Binder side chains at the surface of a peptidase M20 protein

An arginine, set beside a histidine in a loop, stands out at a site whose helices are rich in leucine and alanine. The site belongs to a peptidase M20 dimerisation domain-containing protein from Streptomycetaceae, the target of a 64-residue minibinder. All structures here are computer models, and all effects on binding are predicted from them rather than measured.

Target sequence: MTSRARTLTAAVRKRCADLARIETPSGDAPRLNTLAEELAAGYTATGATATRDSCAHGDHLVLNWPGRHEELPHLLVVGHHDTVWPVGTLADWPVEEQDGCLTGPGILDMKGGLALLEGAFALLADLGQRPHRPVRMIVVSDEEVGSPDGRRLFEQHLRGAAAVLGLEPAHPDGRLKTARRGTARVRLTVTGREAHSGNDAADGISAIDELVDQLVAVRGLTRQPGTELNTGRIGGGTRANVVAGRAEAEIGLRFVTTEAQRRTLDTLAHLTANRPGANVRTEVLSSRPAWPERSANPLLRHVRSLAAALGHHLDGAPAGGAGDTNLAGARGLPTLDGLGAVGAGPHARHEHLRIDQLGPRMALLAALLAVPLPRLR

Starting binder: MKDVKEMIKKLLLMLYFSFREEGDDDEAKEIIEHIKLFIDEDDVDDPDGKEIKEVLDSDDDDDD

Backbone model:
Amino acid sequence: MTSRARTLTAAVRKRCADLARIETPSGDAPRLNTLAEELAAGYTATGATATRDSCAHGDHLVLNWPGRHEELPHLLVVGHHDTVWPVGTLADWPVEEQDGCLTGPGILDMKGGLALLEGAFALLADLGQRPHRPVRMIVVSDEEVGSPDGRRLFEQHLRGAAAVLGLEPAHPDGRLKTARRGTARVRLTVTGREAHSGNDAADGISAIDELVDQLVAVRGLTRQPGTELNTGRIGGGTRANVVAGRAEAEIGLRFVTTEAQRRTLDTLAHLTANRPGANVRTEVLSSRPAWPERSANPLLRHVRSLAAALGHHLDGAPAGGAGDTNLAGARGLPTLDGLGAVGAGPHARHEHLRIDQLGPRMALLAALLAVPLPRLR
Amino acid sequence: MKDVKEMIKKLLLMLYFSFREEGDDDEAKEIIEHIKLFIDEDDVDDPDGKEIKEVLDSDDDDDD
Repeated sequence: MTSRARTLTAAVRKRCADLARIETPSGDAPRLNTLAEELAAGYTATGATATRDSCAHGDHLVLNWPGRHEELPHLLVVGHHDTVWPVGTLADWPVEEQDGCLTGPGILDMKGGLALLEGAFALLADLGQRPHRPVRMIVVSDEEVGSPDGRRLFEQHLRGAAAVLGLEPAHPDGRLKTARRGTARVRLTVTGREAHSGNDAADGISAIDELVDQLVAVRGLTRQPGTELNTGRIGGGTRANVVAGRAEAEIGLRFVTTEAQRRTLDTLAHLTANRPGANVRTEVLSSRPAWPERSANPLLRHVRSLAAALGHHLDGAPAGGAGDTNLAGARGLPTLDGLGAVGAGPHARHEHLRIDQLGPRMALLAALLAVPLPRLR
Repeated sequence: MKDVKEMIKKLLLMLYFSFREEGDDDEAKEIIEHIKLFIDEDDVDDPDGKEIKEVLDSDDDDDD
């Protein structure tokens, strides 16, 4: 029996490393499809039925495990197999074990979580157990670029879910993610009228001066709580002796609440030019809805109870970054993220997961799958 | 390693009591068989091992 426990833990550790050694940048369809096939094989060995959902930029996966009570609503598990890391990163930064951690590109975000779920189902099978209710997992290929196609798949499979569990990494201290900020990227474009600045300046309408005034006004949106704003790019004009006829900015936004997000985007959509003859246009290039923190969280209470029964204290905290669980949390579905690996440095060259947390997270996921959910609403 | 083994023991106990609470006696007995396979003599002296022994002793009485 001790040998079996050691074997399961070693297998999860090896699987984390093996998955991370398959490079899968967003948009690399052949590499994403290779990993999708590898994941499908691993999950079907635990009793899943796997379906590929075709996408030109890399296929998604839909996985279904039967439960003891097929009449109950499914548990929805969400993850992604794409990473931010370009092909060739492994040549300079191989997957390595160092100081009780696995380091490497995508090991924490989120290939560790994909391996942990596989290990959790393998643990249940070793114990002769099945999930309490049906389990459905969605693995999307495009999360790191905002899930432009994967959103369709999430929206399809959110219907009827009892709860939504995200396998992205926990907070570095091990806490689960109970809320995630909304995000938007907005382009602000100003059109004016070119003119020679020395000879015909009165005929010109400066797009740059208008954009500057607009950006000063837009900065005021951060005076209200729940909105963070970063003007990340600005451009316009041609030459110093020409009144600029066009100018633009790209603005990054983060939102704590759905109300702050709606209010901010509505204000941006209704901007009008101060200068007669100028035009201001706003385009939302991408967005994810805010998943706000809620005062009552019965799903978190349940997971804390499972962790306590396993001998651990576990808690939750809001997260500043967005993910696919935002779609579920924003709709008020019972949702937690951060059920994957514990570590630090996602999207940075110090990315790692803690090996000593793999066993505890595998056991927690196994308990979540097998123990009945309480009433969550 | 010891920590993982202890967590698996606690998971088995949690599942056993969950099945007993729901009246799923066949599933609870299945857990007992896994508990028996997972426990060795050294585990009986641990606090969790004593709880497991109490479960095993209680289940034997129920098999009448």

Each candidate is compared with the parent, the best design up to that point.

1. The first candidate combines L to V at position 11, L to I at position 15 and F to M at position 19, all in helix 1, with the loop change D to T at position 24. It is predicted to bind worse. In the parent, L11 meets target L123, L127 and A367, L15 meets A370, and F19 meets R68 and Q129, while D24 has no lasting partner. The candidate cannot be placed reliably, and no single change can be blamed.

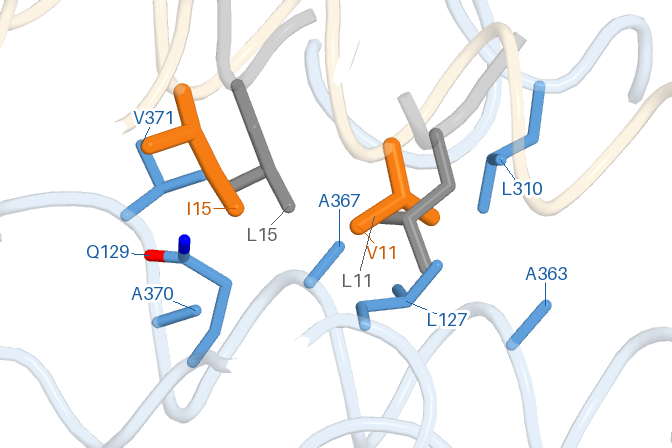
The changes L to V at position 11 and L to I at position 15 near target L127, A367 and A370, with old side chains gray, new ones orange and target residues blue. These views use one predicted model apiece and draw its polar contacts as dashes; the text follows the consensus of the predictions, so the two can differ.

2. Changing only L to M at position 11 gives worse predicted binding, again without a dependable model of the complex. Methionine is also hydrophobic, so the patch at target L123, L127 and A367 may prefer leucine's branched shape to a longer, more flexible chain.

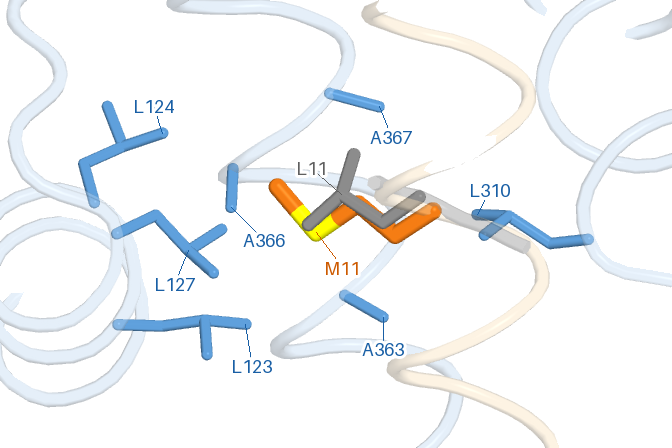
L to M at position 11, with target L123, L127 and A367.

3. With D to E at position 24, predicted binding is about the same. The longer acid forms a salt bridge with target R68 and a hydrogen bond to H69. Binder L11 gains target L310, but binder M1 loses R6 and L15 loses A370, perhaps offsetting the gains. The parent stays.

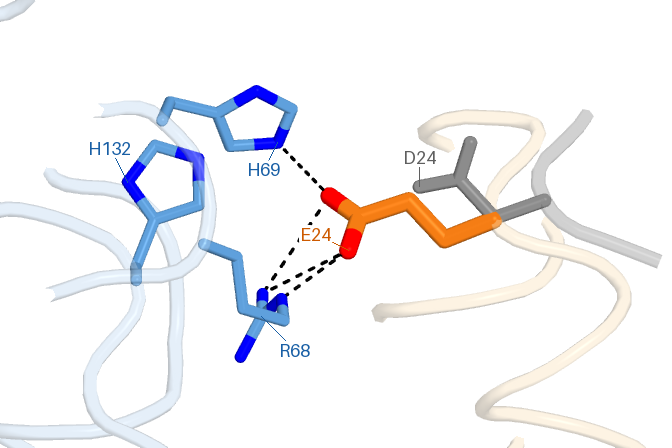
D to E at position 24, with target R68, H69 and H132.

4. The candidate with L to V at position 15 is predicted to bind worse. Leucine touches target A370, whereas the valine design finds no convincing placement. Valine, like the isoleucine tried earlier, branches close to the backbone and suits a helix less well, which may be the cost.

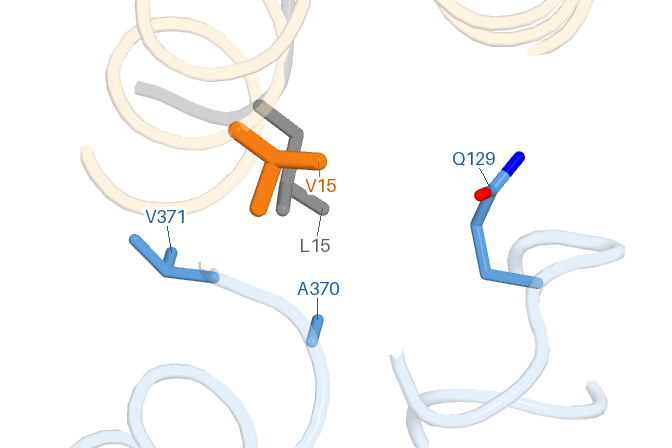
L to V at position 15, with target Q129, A370 and V371.

5. In helix 2, H to Y at position 34 leaves predicted binding essentially unchanged. Histidine touches target L127 and hydrogen-bonds to its backbone. Tyrosine gives up that bond but lies against target M1 and L127. Elsewhere, binder L15 gains Q129, and E22 bonds with R68 and H132. The change is not kept.

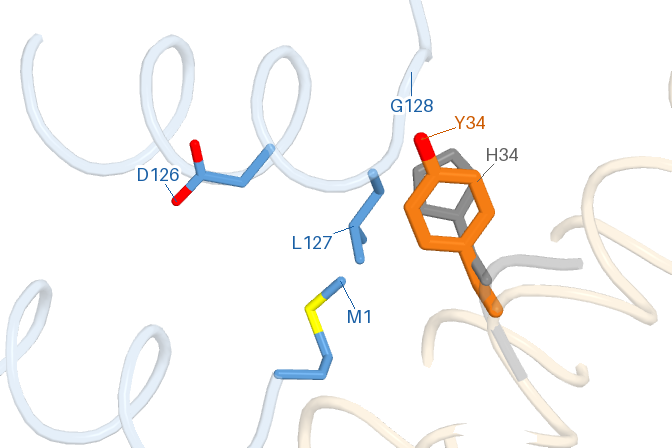
H to Y at position 34, with target M1, L127 and G128.

6. K to R at position 10, in helix 1, is predicted to bind about as well as the parent. Arginine keeps lysine's charge and its contact with target L310, and adds A309, while binder M1 and L37 lose contacts. Either long side chain seems adequate, and lysine remains.

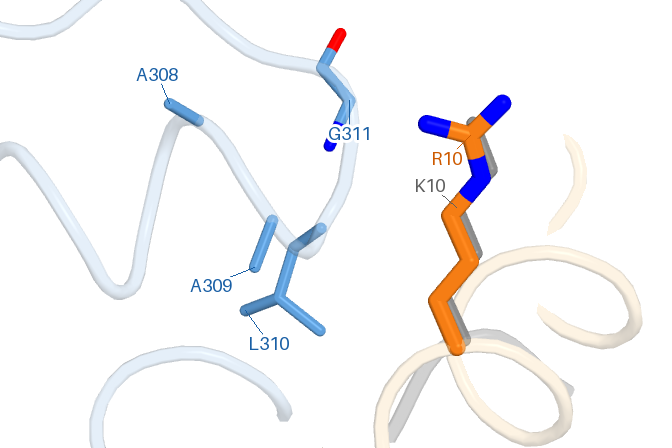
K to R at position 10, with target A309, L310 and G311.

7. This candidate pairs V to W at position 4, in helix 1, with E to K at position 30, in helix 2. It is predicted to bind better and becomes the parent. Valine touches target A5 and T9; tryptophan spreads across A5, R6, L123, G359 and M362 and hydrogen-bonds to the A5 backbone. E30 only grazes G128, and K30 has no stable partner. Binder M7 and L11 also gain L310, and E22 pairs with R68. The broad ring is the likelier cause, although neither change is tested alone.

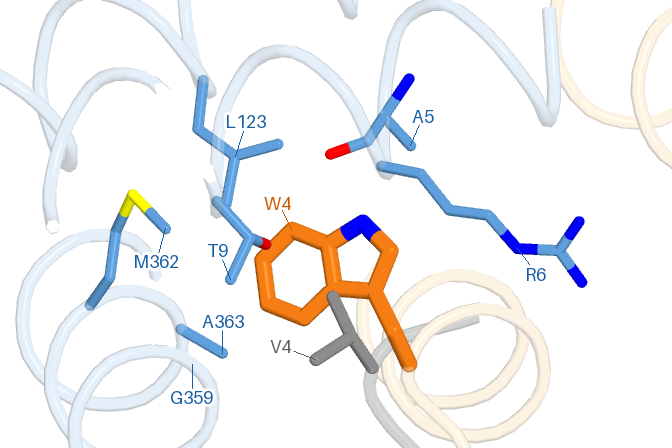
V to W at position 4, with target A5, R6, L123, G359 and M362.

8. Combining M to L at position 7 with K to R at position 10, both in helix 1, makes little difference to predicted binding. Leucine retains target G359 and P360 but lacks methionine's reach to L310 and A363. Arginine, like lysine, touches L310 and G311. Binder W4 loses R6 and L11 loses L310, apparently at little cost. Neither change is retained.

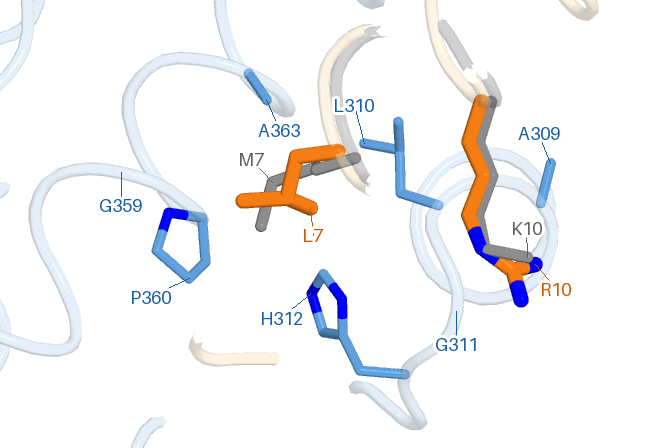
M to L at position 7 and K to R at position 10, with target L310, G311, G359 and P360.

9. After D to Y at position 42, in a loop, the binder is predicted to bind far worse. The aspartate has no consistent target contact, and the tyrosine design yields no reliable complex. The contacts do not explain the drop.

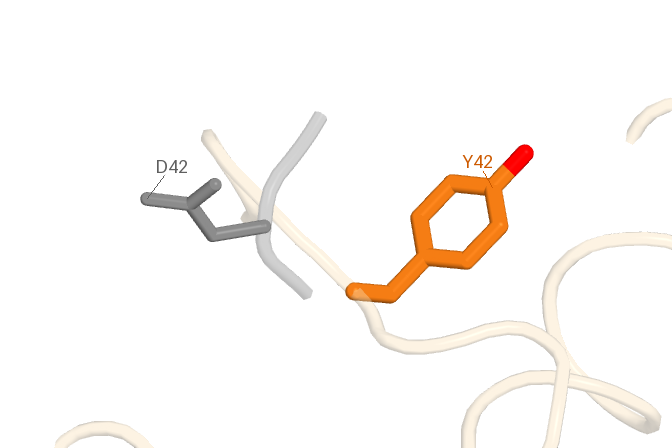
D to Y at position 42, overlaid on the parent's pose, with no target residue near enough to draw.

10. At the binder's flexible tip, M to S at position 1 is predicted to bind better and is carried forward. Neither side chain holds a target contact here. Binder D24 gains a salt bridge with R68 and M7 loses G359, so any benefit appears indirect.

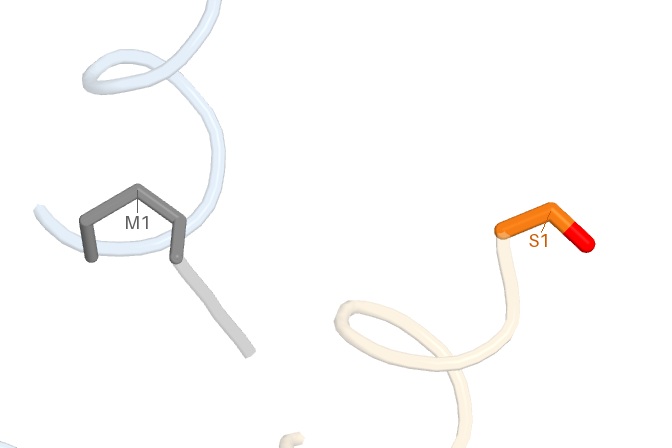
M to S at position 1, with the parent overlaid on the candidate's pose and no target residue near enough to draw.

11. Predicted binding improves with H to N at position 34, giving a new parent. Asparagine loses histidine's contact with target M1 but still touches L127 and hydrogen-bonds to its backbone. Binder F38 gains a backbone hydrogen bond to R6, while L11 loses L127. A compact amide may let helix 2 settle more comfortably than either ring does.

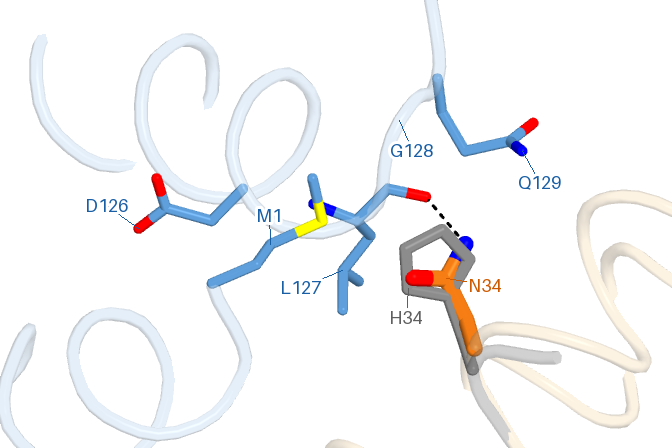
H to N at position 34, with target M1, L127 and G128.

12. Four changes come together: M to L at position 14 in helix 1, F to L at position 38 in helix 2, and, in loops, D to E at position 24 and D to Y at position 42. The candidate is predicted to bind better, and all four are kept. L14 retains target L306, A309 and L310 but loses A367 and V371, the latter now touched by binder S18. Where D24 only brushes R68, E24 forms a salt bridge with it and a hydrogen bond to H69, while binder E22 releases R68 and H132. L38 still touches R6, without phenylalanine's T2 contact or backbone hydrogen bond. Y42 has no steady partner. No change can be credited individually: in earlier parents E24 alone is neutral and Y42 alone is strongly unfavorable, so context seems to matter.

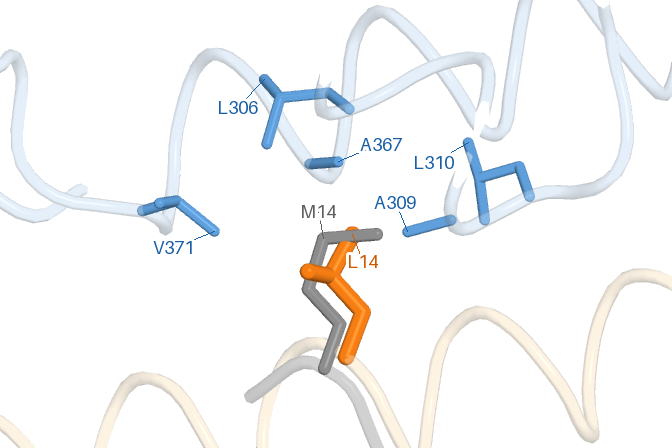
M to L at position 14, with target L306, A309, L310, A367 and V371.

13. In helix 3, P to A at position 47 is predicted to bind worse and is dropped. Neither residue maintains a target contact, yet binder E27 loses its hydrogen bond to Q129, and L37 and D40 lose their bonds to R6. Proline's rigidity may help position the preceding loop and helix.

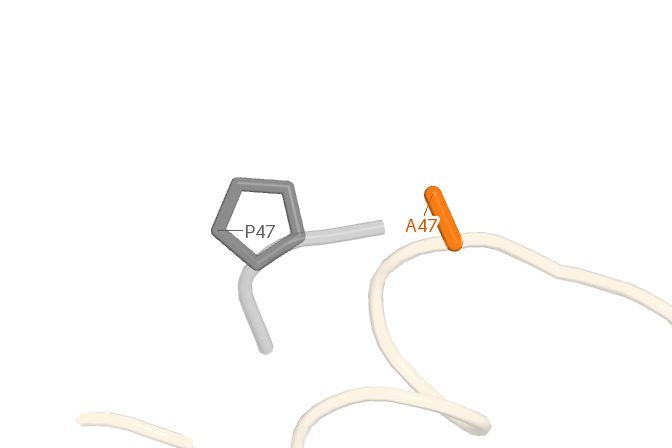
P to A at position 47, with the parent overlaid on the candidate's pose and no target residue near enough to draw.

Candidate 12 is the best overall. It is predicted to bind far better than the starting design, and its interface is modelled with confidence.

Final binder: SKDWKEMIKKLLLLLYFSFREEGEDDEAKKIIENIKLLIDEYDVDDPDGKEIKEVLDSDDDDDD

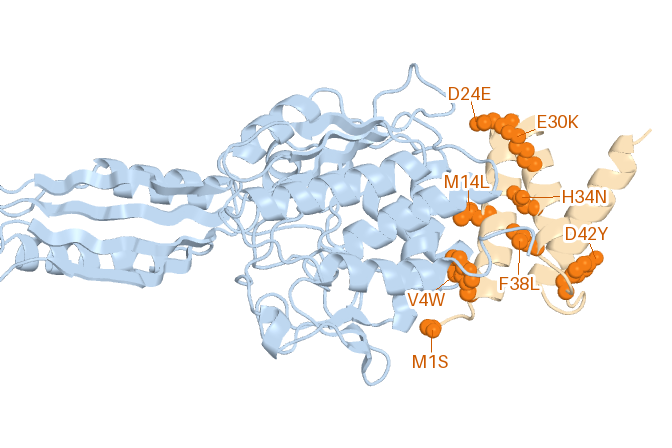
The final complex, with the target pale blue, the binder pale orange and side chains that differ from the start as orange spheres.

The predictions favor a largely hydrophobic face on helix 1: tryptophan at position 4 between target A5 and M362, methionine or leucine at 7 near P360, and leucine at 11 and 14 against the patch around L310. Lysine or arginine serves at 10. Polar groups border this face, with asparagine at 34 bonding to the L127 backbone and acids at 24 and 40 facing target R68 and R6, although a new salt bridge need not improve predicted binding. The models disfavor methionine at 11, valine at 15 and alanine in place of P47, and tyrosine at 42 fares well only alongside other changes.